An arginine on a strand of this DsrE family protein from Desulfovibrio sits close to a glutamate, presenting opposite charges side by side. Around the pair lie a valine-rich strand, a loop bearing serine and cysteine, and several helices. The binder is a nanobody that meets this surface with its loops CDR1, CDR2 and CDR3.

Target sequence: MADALCLHIDANDPARLRLALKNARNYLTVVGEAPVTLLANGPAVNLFTAPNPELEAMAAELTGKGVRIELCQFALNEHKITPEQLWSCCTVVPAGMGALVEMQRKGYAYVKP

Starting nanobody: QVQLQESGGGLVQAGGSLRLSCAASGRIFSNYPMGWFRQAPGKEREFVATVDGRFDEIVYADFVKGRFTLSRDNAKNMVYLQMNSLKPEDTAVYYCGASRNEYDTDTSSGINYWGQGTQVTVSS

A model of the two together, with the target as the first chain:
Amino acid sequence: MADALCLHIDANDPARLRLALKNARNYLTVVGEAPVTLLANGPAVNLFTAPNPELEAMAAELTGKGVRIELCQFALNEHKITPEQLWSCCTVVPAGMGALVEMQRKGYAYVKP
Amino acid sequence: QVQLQESGGGLVQAGGSLRLSCAASGRIFSNYPMGWFRQAPGKEREFVATVDGRFDEIVYADFVKGRFTLSRDNAKNMVYLQMNSLKPEDTAVYYCGASRNEYDTDTSSGINYWGQGTQVTVSS
């Protein structure tokens, strides 16, 4: 299994999310199989409640290949987002920065597209 | 709609073994934290074991360490609980649970989805 990758986004910008998802897909295309996590905090958490069939389908495709999409609970609270509003492929971590630190301790490469 | 279906419960003698299974279907992705809880009559539902989706790390309640083994088959979207050296105090309804949260999964309030439960009865 290839080296683990953490992709980090924090802006409420669909183009940033699309780029992150493409980065994940391209990495897996080249290396085959690796732990890949997209972590969203700050305003980026809003992207995962918005109607966007193209991006939701990309996210679901990649989750089906083992990519994880993790959202910061503090950010969800600040933006008043409930679990029912989130795309089904997402899970929630207590703090985005904590999740990033934990992944780096486990040897994930950190990339912010 | 999320569905969790437990199976494998039954009657067993003290010292015996059972293997519980939990099948997830619907919108439960293999990356959700999942685990087992149990509830004896007149008692609150208590944590037994959970596996997270982030690193496949398993946590057991103190009372079951060494006797129970949790495992996960992501391809089949299944979680199992192998219960060995069963004692009469293990008698309870066992519930499978899944969460959207990667934390507080060792409490009932941290679980978003529940199965209907499977009865385990351990006789003396």

All structures and binding outcomes here are computational estimates, and none has been measured.

At the start, the target's arginine, R68, meets binder N31, G53 and E102, while the neighboring target E70 pairs with binder R54. Both chains have a glutamate at position 102. Each trial is made from, and compared with, the best design so far, called the template.

Trial 1, Y103M, is computed to be strongly unfavorable. In CDR3, Y103 hydrogen-bonds to target Q73 and lies against target V92, V93 and P94. The variant cannot be placed reliably, which suggests that in the starting loop a flexible methionine cannot stand in for the ring and its hydroxyl.

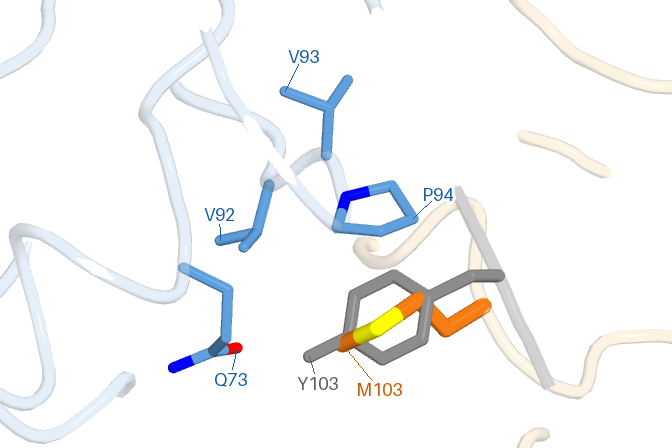
Y103M beside target Q73, V92, V93 and P94, with the old side chain in gray, the new one in orange and target residues in blue. In every panel, a dashed line is a polar contact in that particular model; the discussion ignores those that don't recur across predictions.

For trial 2, F55W+R100W, the predicted effect is large and negative. F55 in CDR2 rests against target E102, M103, K106 and Y108, while R100 in CDR3 hydrogen-bonds to the backbone of target W87, C90 and V92. No dependable complex emerges. Tryptophan may crowd either site, but the two mutations cannot be judged separately.

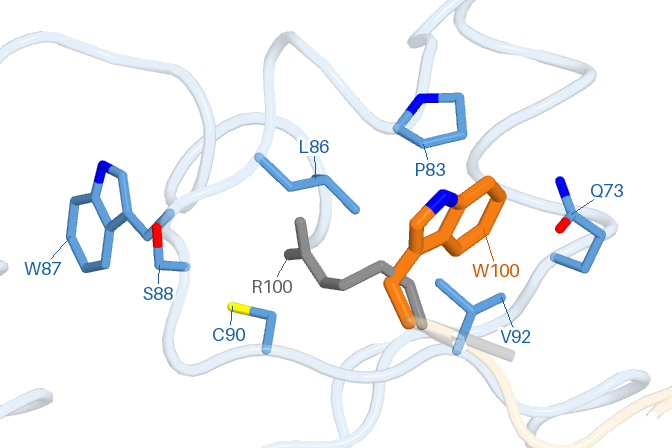
R100W, laid onto the template's pose, near target W87, S88, C90 and V92.

Trial 3 combines E57R+Y103V and is computed to be highly unfavorable. In CDR2, E57 forms a salt bridge with target K106, which arginine would be expected to repel. Valine at binder position 103 lacks the tyrosine's reach and hydroxyl. Either change could explain why the binding mode becomes uncertain.

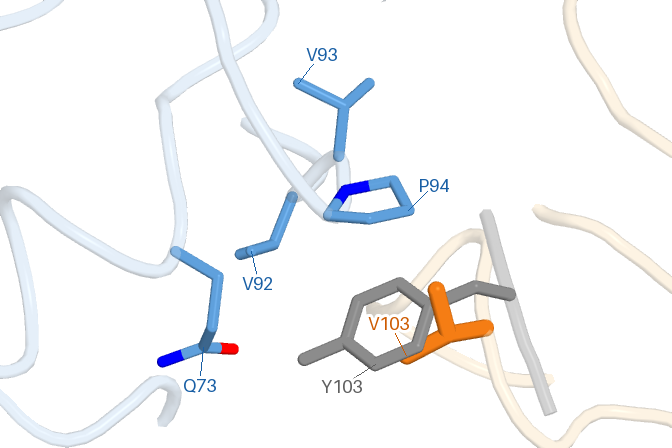
Y103V with target Q73, V92, V93 and P94.

In trial 4, E102H+Y103M has a positive predicted effect and becomes the template. Binder E102 pairs with target R68 but also lies near the like charge of target E70. Histidine gives up both attraction and repulsion, keeping the hydrogen bond to target T91 and the backbone pairing with target V92. M103 retains only the contact with target P94.

Elsewhere, target R68 loses its bond to the backbone of binder N31, gaining one to that of R54 and a salt bridge with binder D56. Binder N101 now hydrogen-bonds to target Q73. Since Y103M alone fares badly, the comparison with trial 1 points to E102H, plausibly because it relieves repulsion while other residues satisfy the target's arginine.

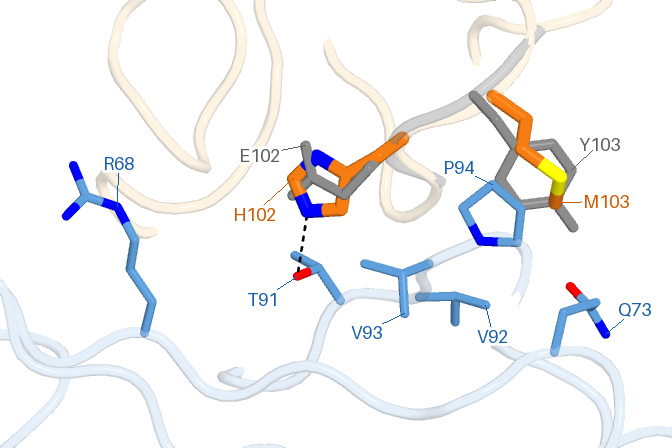
E102H+Y103M with target R68, Q73 and T91 through P94.

Trial 5, R27H+S30D in CDR1, is computed to be unfavorable. Histidine stays against target S88 but loses the arginine's salt bridge to target E56. Binder S30 only grazes target T63 and G66, and aspartate finds no lasting partner. Farther away, binder R54 lets go of target R68 and A99, and binder E57 nears the like charge of target E102, so the cost may be spread across the interface.

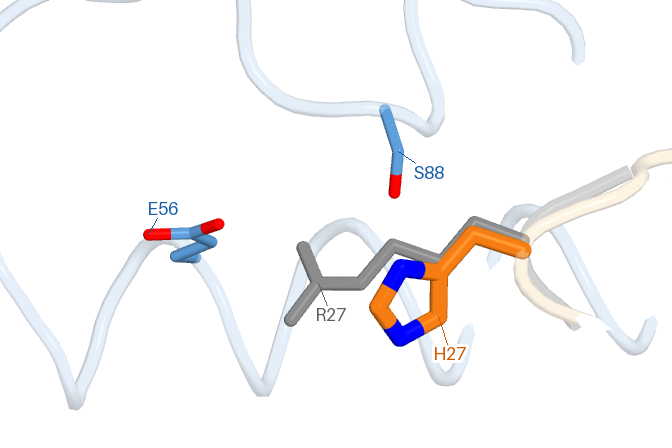
R27H beside target E56 and S88.

With S30D+F55N, trial 6 has a strongly negative predicted effect. The nanobody no longer has a well-defined position on the target. Small, polar asparagine is unlikely to cover target M103, K106 and Y108 as the phenyl ring does, although the added charge in CDR1 may contribute too.

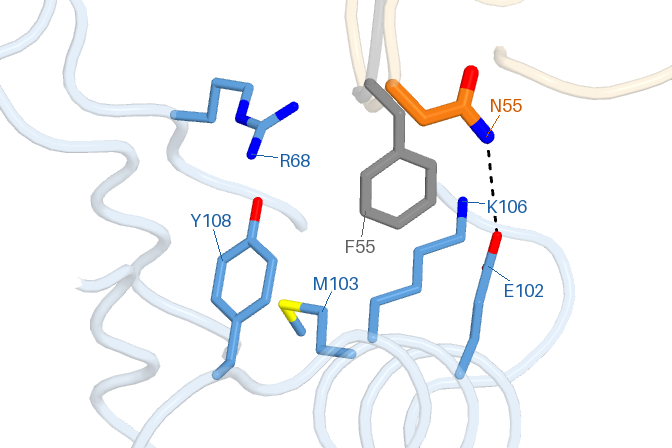
F55N among target E102, M103, K106 and Y108.

Trial 7, R27N+F29Y, is computed to be about neutral, and the template stays. Tyrosine lies against the same target residues as phenylalanine: A60, T63, S88 and C89. Asparagine keeps contact with target S88 without the bridge to target E56, hinting that this charge pair adds little.

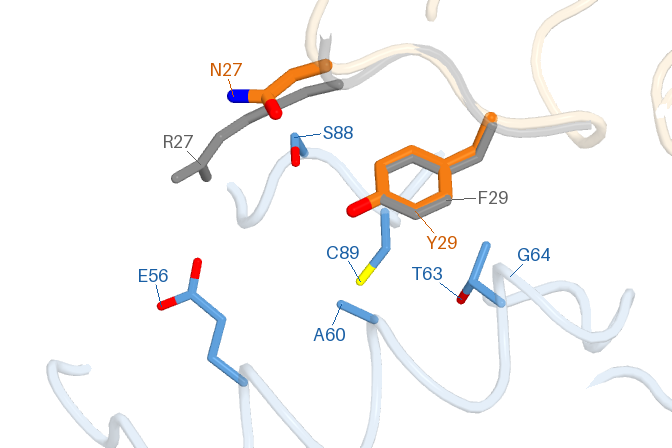
R27N+F29Y with target E56, A60, T63, S88 and C89.

The predicted effect of trial 8, R100K+H102Y, is negative. Lysine preserves the charge yet makes no stable contact, suggesting that the target backbone needs arginine's branched hydrogen-bond donors. Tyrosine abandons the histidine's bonds to target T91 and V92, lying on target V93 and P94 and bonding to the backbone of target A99. The nanobody shifts, and binder F29 leaves target A60 and T63 for P83. Either mutation could drive the movement.

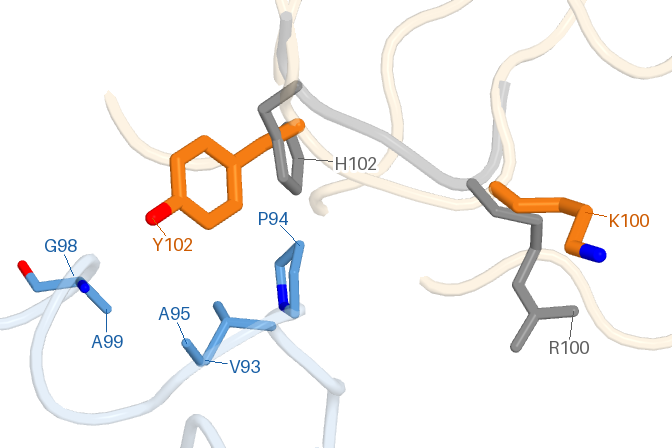
R100K+H102Y, with the old binder laid onto the new pose, near target V93, P94 and A99.

Trial 9 makes R27K alone, with essentially no predicted change, and is not carried forward. Lysine loses the salt bridge to target E56 and merely brushes target S88. This single mutation is more direct evidence that the bridge is dispensable, and that its loss alone does not explain trial 5.

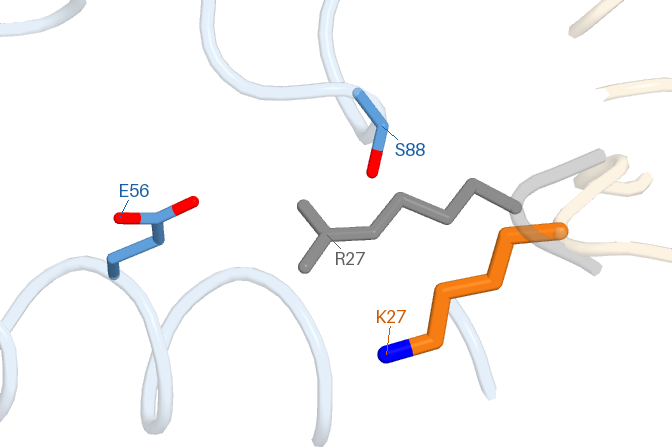
R27K beside target E56 and S88.

R54N, in trial 10, is computed to be very unfavorable. This CDR2 arginine bridges target E70 and E102 and lies along target V93 and A99. With asparagine, no convincing arrangement is found, probably because a short, neutral side chain can neither span the glutamates nor complement their charge.

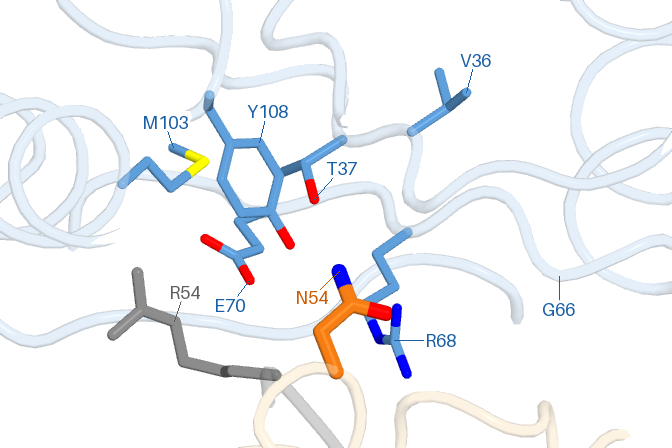
R54N, laid onto the template's pose, near target R68, E70, M103 and Y108.

Trial 11 introduces G53Y, and the predicted effect is sharply negative. The backbone of this CDR2 glycine hydrogen-bonds to target R68, whereas the variant has no trustworthy placement. So close an approach may leave no room for a ring, or the loop may need a conformation that glycine adopts most easily.

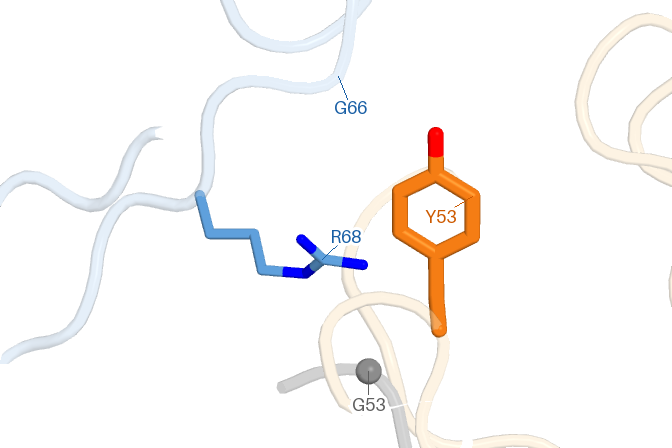
G53Y, laid onto the template's pose, beside target G66 and R68.

Trial 12, R100L, is computed to be strongly unfavorable. Leucine's side chain cannot donate the hydrogen bonds that arginine offers to the backbone of target W87 and C90, and the modelled complex becomes unreliable. This mutation isolates binder position 100 and suggests that nonpolar bulk is a poor match for those carbonyls.

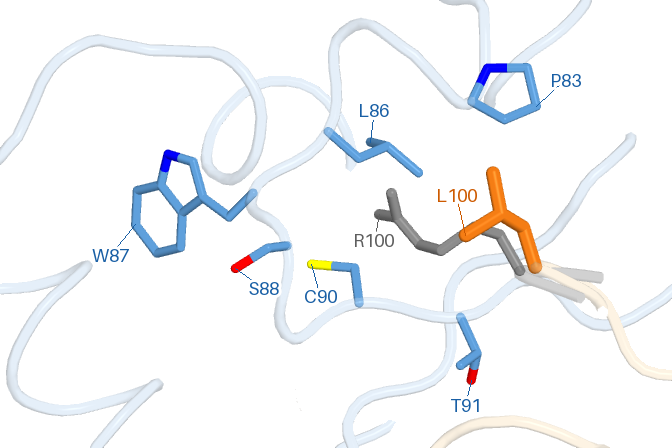
R100L with target L86, W87, S88 and C90.

For trial 13, N101R, the predicted effect is positive, and the mutation joins the template. In CDR3, arginine keeps the asparagine's hydrogen bond to target Q73 but loses its packing against target V92, while binder R54 parts from target A99. These contacts do not explain the gain.

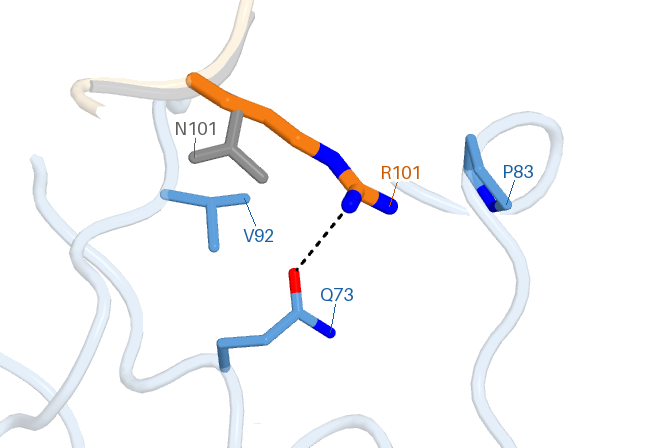
N101R with target Q73, P83 and V92.

Trial 14 pairs D56W+R100H and is computed to be highly unfavorable. Tryptophan removes the CDR2 charge that pairs with target R68, and histidine is probably too short to reproduce arginine's bonds to target W87 and C90. The variant cannot be positioned with any certainty, and both losses may matter.

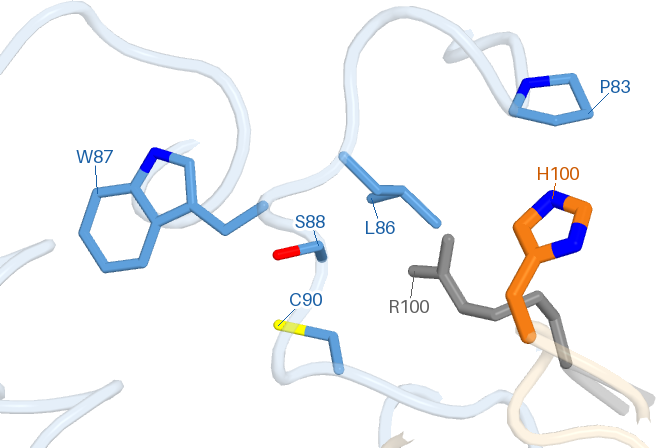
R100H, laid onto the template's pose, near target W87, S88 and C90.

F29L+D56T gives trial 15 a large negative predicted effect. Leucine still touches target T63 and C89 but no longer reaches A60 or S88, and threonine offers nothing in place of the salt bridge to target R68. Binder N31 also loses target C89 and T91, and binder F55 loses target M103. Reduced packing and the missing charge pair are both plausible causes.

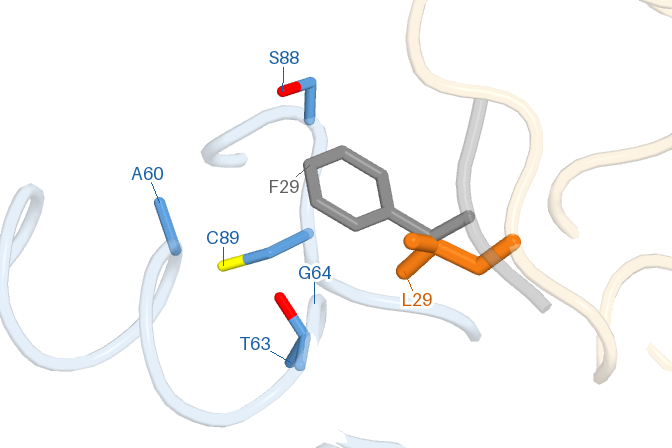
F29L against target A60, T63, G64, S88 and C89.

Trial 16, S30Y+N31T, leaves the prediction about level and the template unchanged. Tyrosine hydrogen-bonds to the backbone of target T63 and G66, replacing a backbone bond that S30 makes to target R68 in this template. Threonine stays against target R68 but gives up the asparagine's contacts with target C89 and T91. Gains and losses appear to cancel.

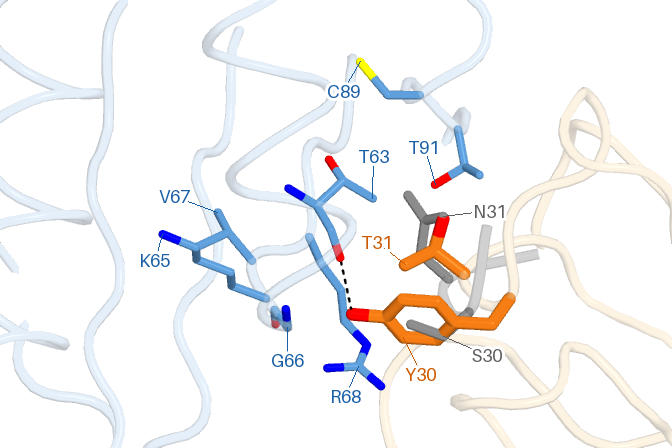
S30Y+N31T with target T63, G66, R68, C89 and T91.

Trial 17, F29W+N31S, is computed to be favorable, and both mutations enter the template. Tryptophan keeps the phenylalanine's packing, extends it to target G64 and hydrogen-bonds to the backbone and side chain of target S88. Serine makes only glancing contacts. Binder Y32 also settles against target S88, while binder R27 loses a hydrogen bond to it. The larger ring and its NH offer a likely explanation, though the serine's share is not isolated.

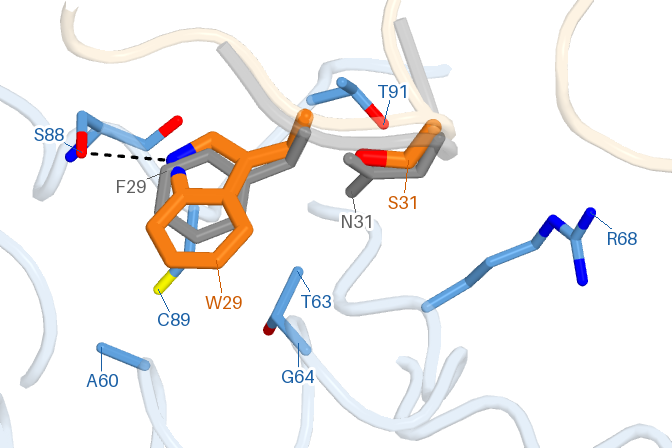
F29W+N31S with target A60, T63, G64, R68, S88 and C89.

In trial 18, R54E+R100Y, the predicted effect is strongly negative. Glutamate puts a negative charge where R54 pairs with target E70 and E102, and tyrosine cannot match the donors that R100 presents to the target backbone. No reliable binding mode remains, consistent with the single mutations at both positions.

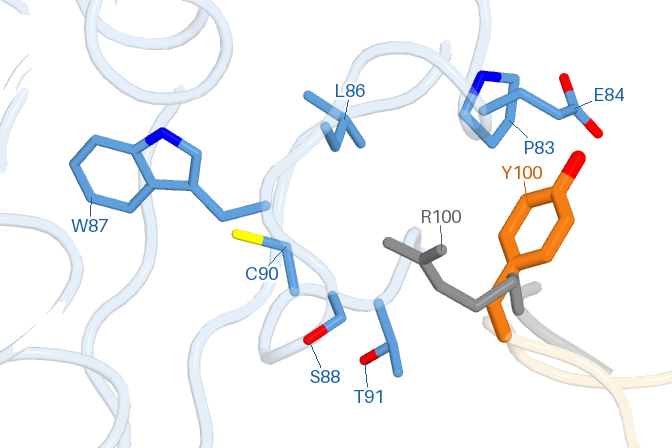
R100Y, laid onto the template's pose, near target P83, W87, S88 and C90.

Trial 19, G53R+R100Q, is computed to be very unfavorable. A long side chain replaces the glycine next to target R68, and a shorter, neutral amide replaces the arginine bonded to target W87 and C90. The nanobody's placement is unresolved, which could reflect crowding, lost hydrogen bonds or both.

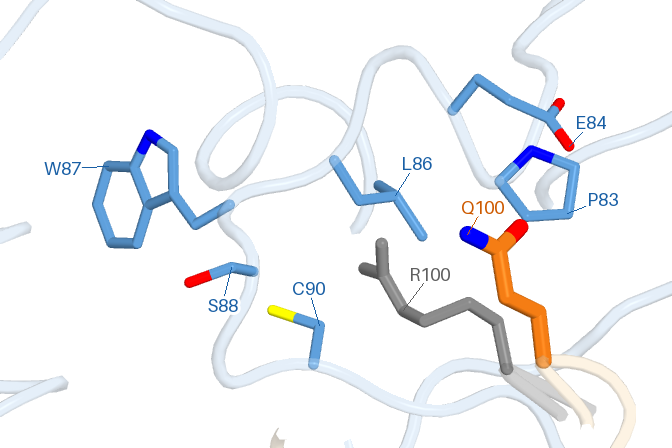
R100Q, laid onto the template's pose, near target L86, W87, S88 and C90.

The best design is the template from trial 17, carrying F29W+N31S+N101R+E102H+Y103M. It is computed to be far more favorable than the starting nanobody, and its interface is predicted with confidence.

Final nanobody: QVQLQESGGGLVQAGGSLRLSCAASGRIWSSYPMGWFRQAPGKEREFVATVDGRFDEIVYADFVKGRFTLSRDNAKNMVYLQMNSLKPEDTAVYYCGASRRHMDTDTSSGINYWGQGTQVTVSS

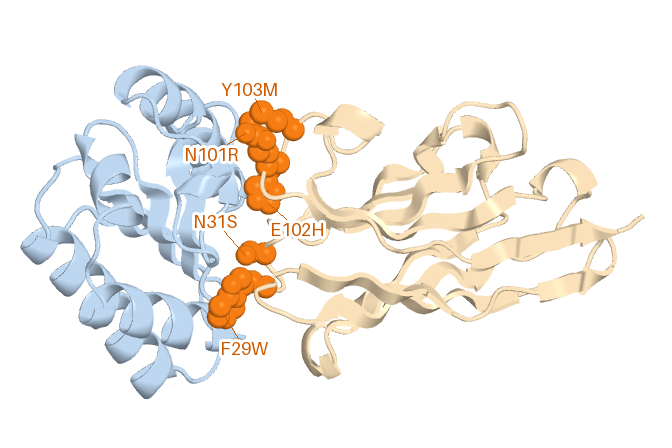
The whole final complex, with the target in pale blue, the binder in pale orange and side chains that differ from the start as orange spheres.

Against this target, the predictions favor a binder anchored by R100, which bonds to the backbone of target W87 and C90, and R54, which bridges target E70 and E102. In CDR2 they also favor glycine at 53 and, on evidence from paired mutations only, phenylalanine at 55 and acidic residues at 56 and 57 facing target R68 and K106. In CDR3 they prefer histidine to glutamate at 102, preserving the backbone pairing with target V92. Alongside it, in the final model, R101 lies against target P83 and V92, and M103 against target Q73, V93 and P94.

In CDR1 the predictions favor a large aromatic residue at 29, between the target's helix at A60 and its loop at S88, with tryptophan accompanied by S31 faring best. Binder positions 27, 30 and 31 allow some variety. The changes they disfavor are replacing either anchoring arginine, adding bulk at 53, and removing the tyrosine at 103 while binder 102 is still glutamate. Combinations that shrink 29 or 55, remove the charge at 56 or put aspartate at 30 are also predicted to fare poorly.